# Mutating an antibody Fv against Opitutae MutS

The starting design is an antibody Fv modelled against the DNA mismatch repair protein MutS from Opitutae, possibly a single domain of it. All structures and binding effects described here are computed, not measured.

Target: MSDNPDDPIEFEINGELDLHTFRPQEVGELVPDYIGLCLEKEITRVRIIHGKGIGTLRETVHAILKKDGRVKDFYLADQTEGGWGATIAFLQKQ

Starting design: VH: QVQLQHSGGGLEQPGGSLRISCAASGFTGVFSRDSWVRQAPGKGLQWVSTIKNIFGTSHYADSVRGRFTVSRDTSKNMVYLQMNSLRVEDTALYYCVKGHSDQYFWGQGTLVTVSS VL: DIQMTQSPATLSVSPGETVTLSCRASQSVIGFLAWYRHKAGQAPMILVSGASDRQSGAPARFSGSGYGTEFTLTITSLQSEDFAVYYCLQTLFYPRTFGQGTKVEVK

Here is the predicted structure of the unmutated complex.
């Protein structure tokens, strides 16, 4: 971990986004940008990890996905896809 | 304690260039978002640009895209706004805004005046 | 771009009153809405983020509500420092867009 909170944080654009350490307000900055970057790389299936906790982060992620026109469909992952701590989203170019 | 200190600013001619900067310290957490917001004389607030430490993404208002560039030097805790091809309508008080977690902190602003 | 429309444009009130300010988005911003108070000569102060999450430095008399396209800020027992201009800001889409402001002035 860097000791400067402004240092670049490297996330690979590979279709997986781990949000479980972020607050709900922060995911509004992350999820739409990540969707755009995935589409630029022709990645149309993304796995968004929000955790199983009290569900607040999950609810925020789902509200964002429902309103984004680049999202065709999404669902909670089952046990074979990482369980209820993640959401699978399918993307389309607008 | 988050501290934001502006520098730069001043008078330029239309078509000129200016760089303004903001030094920021005292943050915790891992996700930082740095924004510039301006207020022209007698007008409301206008968002100008945002840069983030995750994904390396930057975003700009339509009125400045292609002319302004937001950047950071994290080794110096600095956020910059390079303003090229300045227009009279860019005259404003420019605020830096540091987003951290779900909190936002504002500097006191620096004045940029563009006139012949 | 998302247009944010605030009403009323100006509100004349006395100290101690309760006021409600409105902000309407041209399309849904879910709950990604912030409220700011801006006194002349000072930096804007964030009061509310996420439509209803009061910021730790904001006085308890401020509360926000709303979802989708319709949002309100309520100020109970208005104080002298609350005579200022108030802005809403949507924080879901780029470009980020402010409303045009509501001026709250002493009657």
């Amino acid at each position: 971990m860097s000791d400067n909170p402004d240092d670049p944080i490297e996330f690979e654009i590979n279709g997986e986004l781990d949000l479980h350490t972020f607050r709900p307000q922060e995911v509004g900055e992350l999820v739409p940008d990540y969707i755009g970057l995935c589409l630029e790389k022709e990645i149309t299936r993304v796995r968004i990890i929000h955790g199983k906790g009290i569900g607040t982060l999950r609810e925020t992620v789902h509200a964002i996905l429902k309103k984004d026109g680049r999202v065709k469909d999404f669902y909670l992952a089952d046990q074979t896809e990482g369980g209820w701590g993640a959401t699978i989203a399918f993307l389309q170019k607008q | 304690q988050v501290q934001l200190q502006h520098s730069g600013g001043g008078l330029e001619q239309p078509g000129g260039s200016l760089r303004i900067s903001c030094a920021a310290s005292g943050f915790t957490g891992v996700f930082s978002r740095d924004s510039w917001v301006r207020q022209a004389p007698g007008k409301g607030l206008q968002w100008v640009s945002t840069i983030k430490n995750i994904f390396g993404t930057s975003h700009y208002a339509d009125s400045v895209r292609g002319r302004f560039t937001v950047s950071r030097d994290t080794s110096k805790n600095m956020v910059y706004l390079q303003m090229n091809s300045l227009r009279v309508e860019d005259t404003a008080l420019y605020y830096c805004v540091k987003g951290h977690s779900d909190q936002y902190f504002w500097g006191q602003g620096t004045l940029v005046t563009v006139s012949s | 771009d998302i247009q944010m429309t605030q009403s009323p444009a100006t509100l004349s009130v006395s100290p101690g009153e309760t006021v409600t300010l409105s902000c309407r988005a041209s399309q849904s911003v879910i709950g990604f809405l912030a409220w700011y108070r801006h006194k002349a000569g000072q930096a804007p102060m964030i009061l509310v983020s996420g439509a209803s999450d009061r910021q730790s430095g904001a006085p308890a008399r401020f509360s926000g509500s709303g979802y989708g396209t319709e949002f309100t800020l309520t100020i109970t027992s208005l104080q002298s420092e609350d005579f200022a201009v108030y802005y809403c800001l949507q924080t879901l889409f780029y470009p980020r867009t402010f409303g045009q402001g509501t001026k709250v002035e002493v009657k």

Heavy and light chain residues carry the prefixes H: and L:, and unprefixed residues belong to the target. Numbering is sequential along each chain.

CDR-H2 rests against a hydrophobic patch formed by target loop residues I9, F11 and F22 and helical L30, Y34 and L37. Beside it, acidic E29 and D33 meet basic and polar binder groups. CDR-H1 lies near the target's N-terminus, CDR-H3 reaches R23, and CDR-L1 touches Q25, T60 and A63. Each mutant is built on and compared with the template, the best design so far.

## H:F27L/H:F55W/H:H59W

H:F27 touches P5, H:F55 nestles among F11, I13, L30, D33, Y34 and L37, and H:H59 hydrogen-bonds to D33. These mutations push predicted binding sharply downward. The mutant cannot be placed reliably, perhaps because the tryptophans crowd the region around D33.

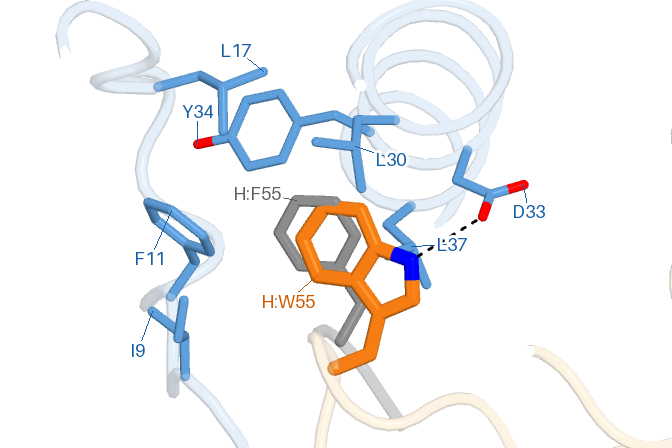
H:F55W near F11, L30 and Y34, with the old side chain gray, the new one orange and target residues blue. Throughout, dashed lines are the polar contacts of just the one model drawn; the text goes by what most predictions agree on, which may be fewer bonds.

## H:I54Y/H:S101K/L:G50S

H:I54 contacts I9, F11, F22 and L30, while H:S101 grazes R23 and E26, and L:G50 grazes Q25. In this binder, the mutations greatly reduce predicted binding. No dependable pose emerges; tyrosine may be too large and polar for the isoleucine's niche.

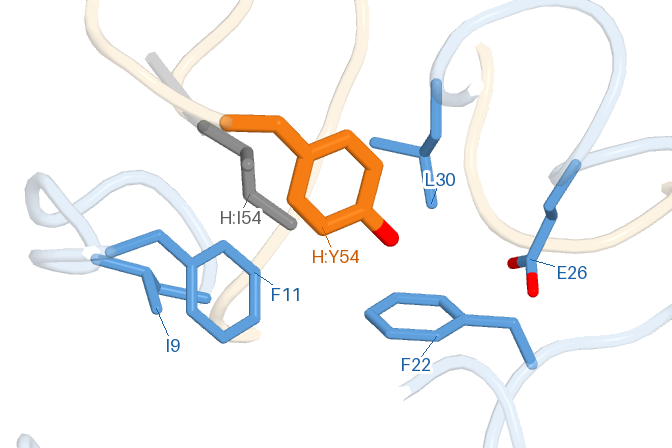
H:I54Y overlaid on the template pose, near I9, F11, F22 and L30.

## H:G29I/L:G50K

H:G29 in CDR-H1 and L:G50 in CDR-L2 only brush P5 and Q25, respectively. Replacing both seems to hurt predicted binding badly, and the pose becomes uncertain. Such faint contacts do not explain the loss, though glycine may be needed for clearance or loop shape.

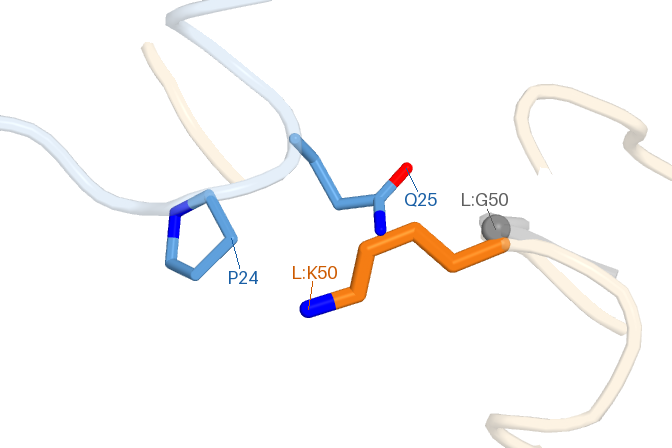
L:G50K overlaid on the template pose, beside P24 and Q25.

## H:I54Y/L:I30E/L:D53E

H:I54 occupies the hydrophobic patch, L:I30 leans on A63, and L:D53 has no stable contact. Carrying these mutations, the binder forms a far weaker predicted interaction than the template, with no settled pose. Both H:I54Y mutants fare poorly, which casts suspicion on tyrosine, although placing a charge beside A63 may also cost.

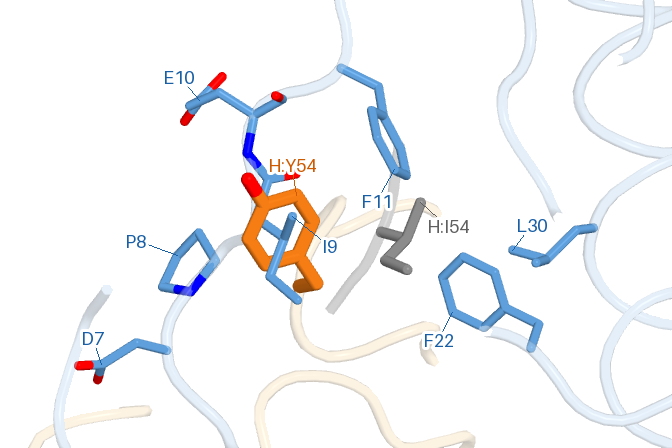
H:I54Y overlaid on the template pose, with I9, F11, F22 and L30.

## H:I54R/H:T57I

H:I54 makes nonpolar contacts, and its CDR-H2 neighbor H:T57 hydrogen-bonds to D33. Relative to the template, the mutations make the predicted interaction much weaker. The placement is unreliable, plausibly because a charge enters an oily site while D33 loses a hydroxyl partner.

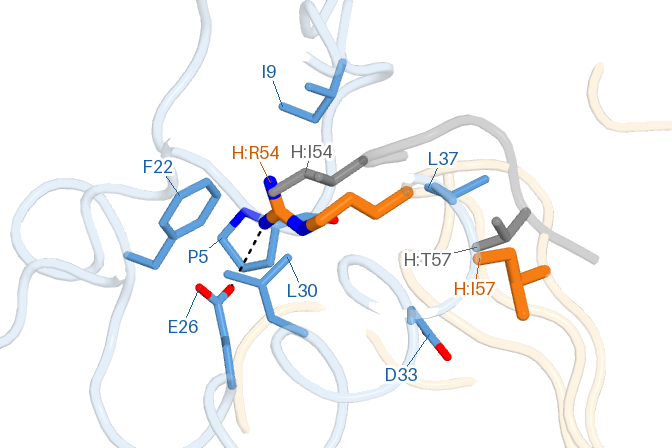
H:I54R/H:T57I with I9, F22, L30, D33 and L37.

## H:D102N/L:S49K

H:D102 in CDR-H3 forms a salt bridge with R23, and framework L:S49 skims Q25. With these mutations in place, the binder is predicted to fall far short of the template. Its pose is unresolved; asparagine can hydrogen-bond but lacks the charge that complements R23.

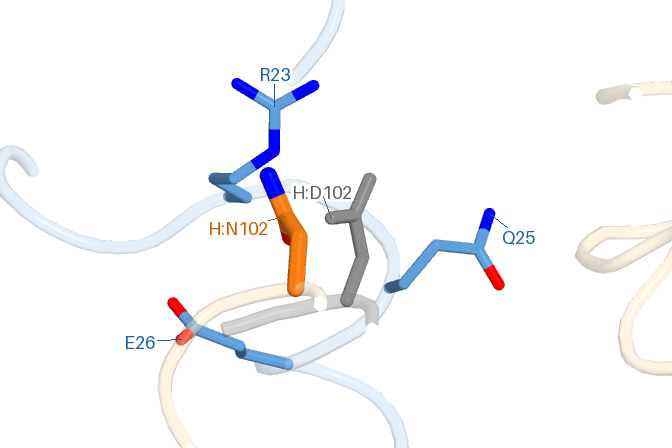
H:D102N overlaid on the template pose, near R23, Q25 and E26.

## H:R33Y/H:H59Y

H:R33 lies against E29, and H:H59 hydrogen-bonds to D33. The two tyrosines drive predicted binding steeply down, leaving no trustworthy pose. Lost positive charge or added bulk beside these acids could be responsible.

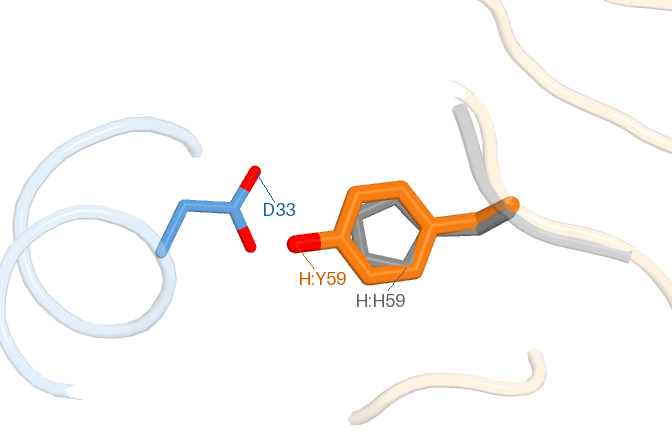
H:H59Y overlaid on the template pose, next to D33.

## H:Y104L/L:F32S

H:Y104 has no persistent target contact, whereas L:F32 rests on Q25 and T60. Here the mutations severely reduce predicted binding, and the pose is ill-defined. Serine probably cannot fill the ring's space, though H:Y104 could matter for loop structure.

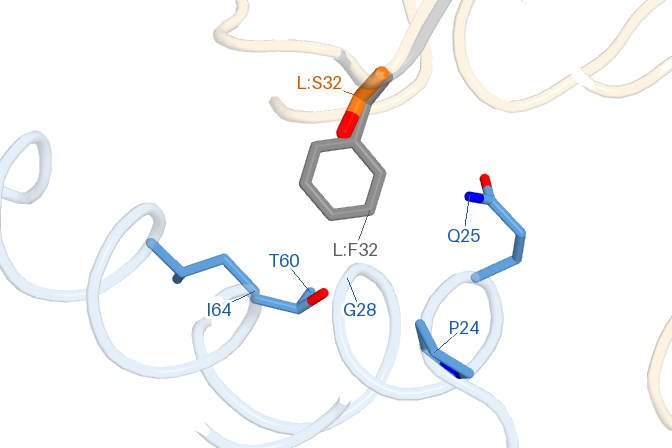
L:F32S overlaid on the template pose, among Q25, G28, T60 and I64.

## H:F55G/H:D102K

H:F55 fills the patch around Y34, and H:D102 pairs with R23. This combination seems very damaging to predicted binding. No pose is convincing, and either mutation could account for that: glycine removes a hydrophobic anchor, and lysine should repel R23.

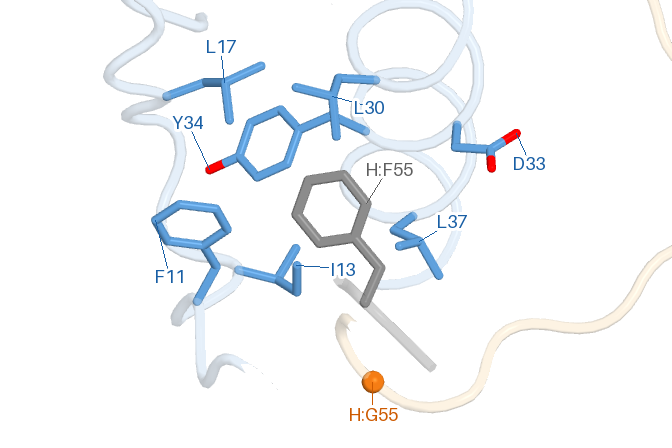
H:F55G overlaid on the template pose, with F11, L30, Y34 and L37.

## H:F27W/H:G29L

In CDR-H1, H:F27 touches P5 and H:G29 just reaches it. The mutant's predicted interaction is much weaker than the template's, and its placement is doubtful. Both mutations add bulk, which may crowd the target's N-terminus or distort the loop.

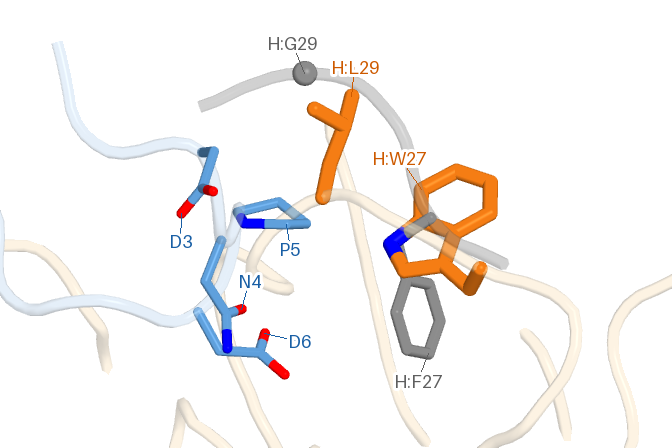
H:F27W/H:G29L overlaid on the template pose, near N4, P5 and D6.

## H:K52L/H:F55L

H:K52 forms salt bridges with E29 and D33 and hydrogen-bonds to the E29 backbone; H:F55 sits in the adjoining patch. Relative to the template, the leucines make the predicted interaction stronger, and this mutant becomes the template.

The pose shifts. H:L52 lies along E29, L30 and D33, and H:L55 keeps the phenylalanine's partners except I13. H:T57 gains L37, while H:F31 leaves E26 and E29, and H:S32 loses its hydrogen bond to D6. A snugger nonpolar fit may outweigh the lost salt bridges, which are costly to desolvate, but neither leucine is tested alone.

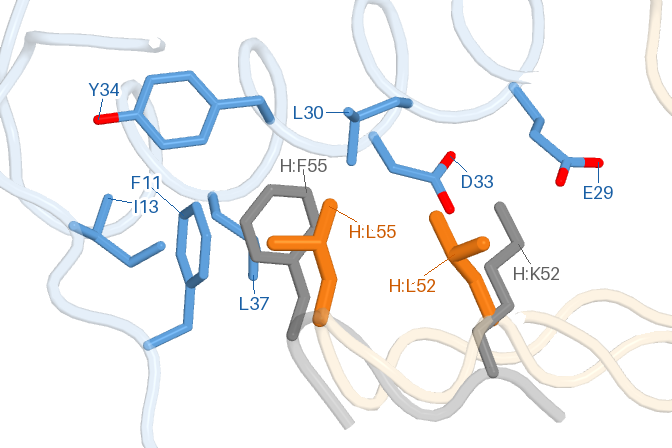
H:K52L/H:F55L with F11, E29, L30, D33, Y34 and L37.

## H:F31R/L:T91Q

Neither H:F31 in CDR-H1 nor L:T91 in CDR-L3 holds a stable contact in the current template. With these mutations in place, the binder is predicted to outbind the template, and both are carried forward.

In a shifted pose, H:R31 rests on I9 and F22, hydrogen-bonds to the T21 backbone and forms a salt bridge with E26. L:F32 gains P24, while L:Q91 has no lasting contact. Arginine is the likelier contributor, since its long stem suits the nonpolar residues and its charged tip suits the acid.

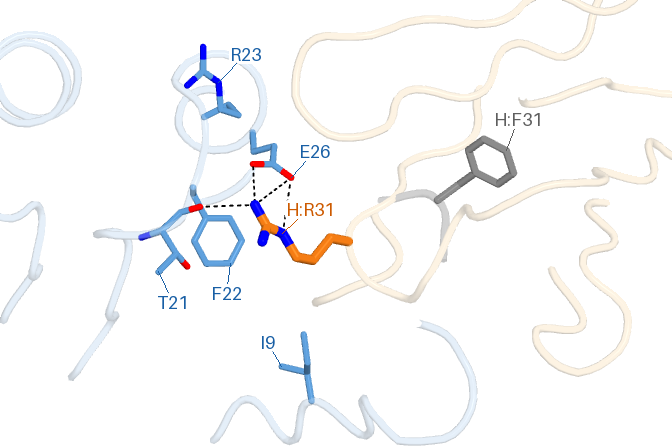
H:F31R near I9, T21, F22 and E26, with the old binder overlaid on the new pose.

## H:R33S/H:L55V/H:T57D

H:R33 now forms a salt bridge with E29, H:L55 fills the patch, and H:T57 touches L37 and hydrogen-bonds to D33. The mutations send predicted binding far downward, with no reliable pose. Serine forfeits the charge pair, valine may be too short, and aspartate likely repels D33.

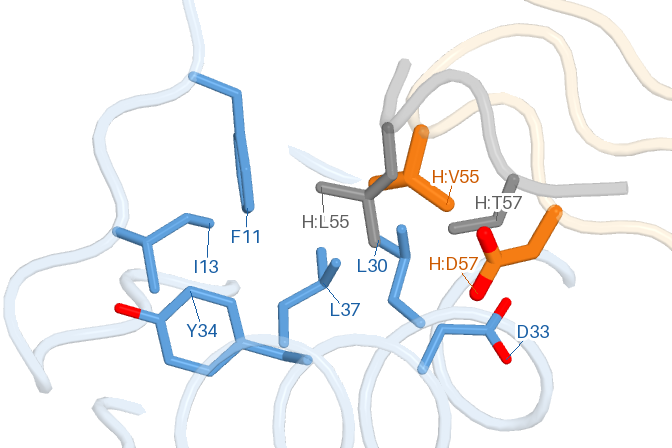
H:L55V/H:T57D with F11, L30, D33, Y34 and L37.

## L:F93Y/L:Y94W

In CDR-L3, L:F93 has no consistent contact and L:Y94 grazes E29 and D33. In this binder, the mutations leave predicted binding about the same, so the template stays.

L:W94 hydrogen-bonds to D33 and L:Y93 brushes K67. H:I54 and H:D102 gain contact with L30 and R23, respectively, but L:R96 loses its salt bridge with E29. Gains and losses may cancel.

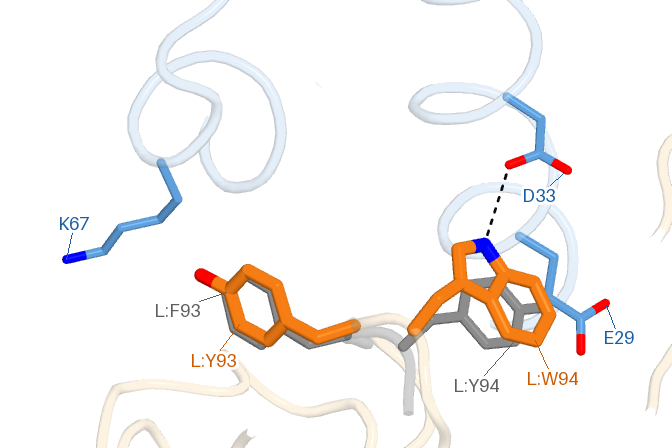
L:F93Y/L:Y94W with E29, D33 and K67.

## H:R31L/H:I54R/H:L55F

H:R31 links I9, T21, F22 and E26, H:I54 touches I9, F11 and F22, and H:L55 sits beside Y34. These mutations seem to hurt predicted binding considerably.

The pose moves: H:L31 loses stable contact, H:R54 keeps only F22, and the H:D102–R23 and L:R96–E29 salt bridges disappear. L:I30 trades A63 for E59, and L:F93 picks up A63. Because H:F55 retains the leucine's partners, the other two mutations are the likelier causes.

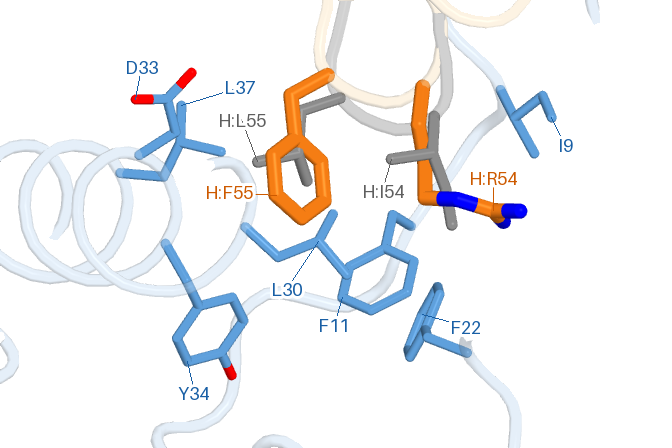
H:I54R/H:L55F with I9, F11, F22, L30 and Y34.

## H:V30E/L:F93I/L:R96K

H:V30 touches I9, L:F93 lacks a stable partner, and L:R96 lies against E29 in a salt bridge. Carrying these mutations, the binder forms a stronger predicted interaction than the template, and they are kept.

The pose shifts again. H:E30 rests on P8, L:K96 preserves the salt bridge, and H:R33 no longer lies against E29. L:I93 meets K67, L:L92 gains G28 and K67, and the L:S28 backbone hydrogen-bonds to K67. Broader light-chain contact may explain the gain, although no mutation is isolated.

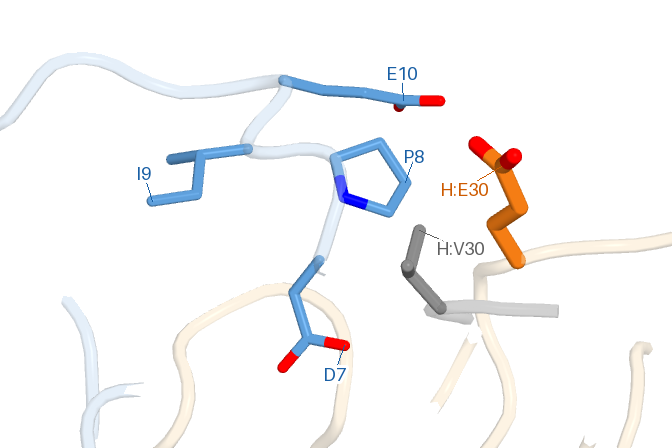
H:V30E beside D7, P8, I9 and E10.

## The final design and the target's preferences

The best design overall carries H:V30E/H:F31R/H:K52L/H:F55L/L:T91Q/L:F93I/L:R96K. It is predicted to bind far better than the start, with a confidently modelled interface.

Final design: VH: QVQLQHSGGGLEQPGGSLRISCAASGFTGERSRDSWVRQAPGKGLQWVSTILNILGTSHYADSVRGRFTVSRDTSKNMVYLQMNSLRVEDTALYYCVKGHSDQYFWGQGTLVTVSS VL: DIQMTQSPATLSVSPGETVTLSCRASQSVIGFLAWYRHKAGQAPMILVSGASDRQSGAPARFSGSGYGTEFTLTITSLQSEDFAVYYCLQQLIYPKTFGQGTKVEVK

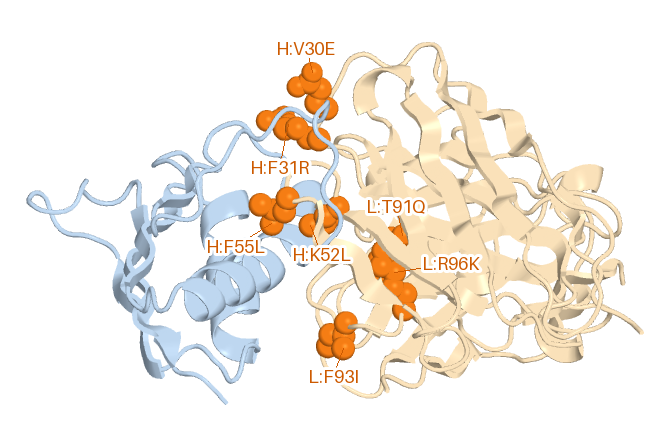
The final complex, with the target pale blue, the binder pale orange and side chains that differ from the start as orange spheres.

The predictions favor a medium-sized aliphatic core in CDR-H2, with H:L52, H:I54 and H:L55 covering F11, F22, L30, Y34 and L37. Around it they favor complementary charges: H:R31 for E26, L:K96 for E29 and H:D102 for R23. Hydrogen-bonding H:T57 and H:H59 serve D33, as L:Y94 serves E29. On the light chain, aromatic L:F32 and aliphatic L:I30, L:L92 and L:I93 cover G28 and the helical surface from T60 to K67, while L:S49, L:G50 and L:D53 hydrogen-bond to Q25.

The predictions disfavor mutants with tyrosine or arginine at H:54, tryptophan or small residues at H:55, bulky aromatics at H:59, or serine at L:32. The same holds for replacing H:R33, H:T57, H:D102 or the glycines at H:29 and L:50. Every such mutation comes with others, so these are positions to treat cautiously rather than individually established rules.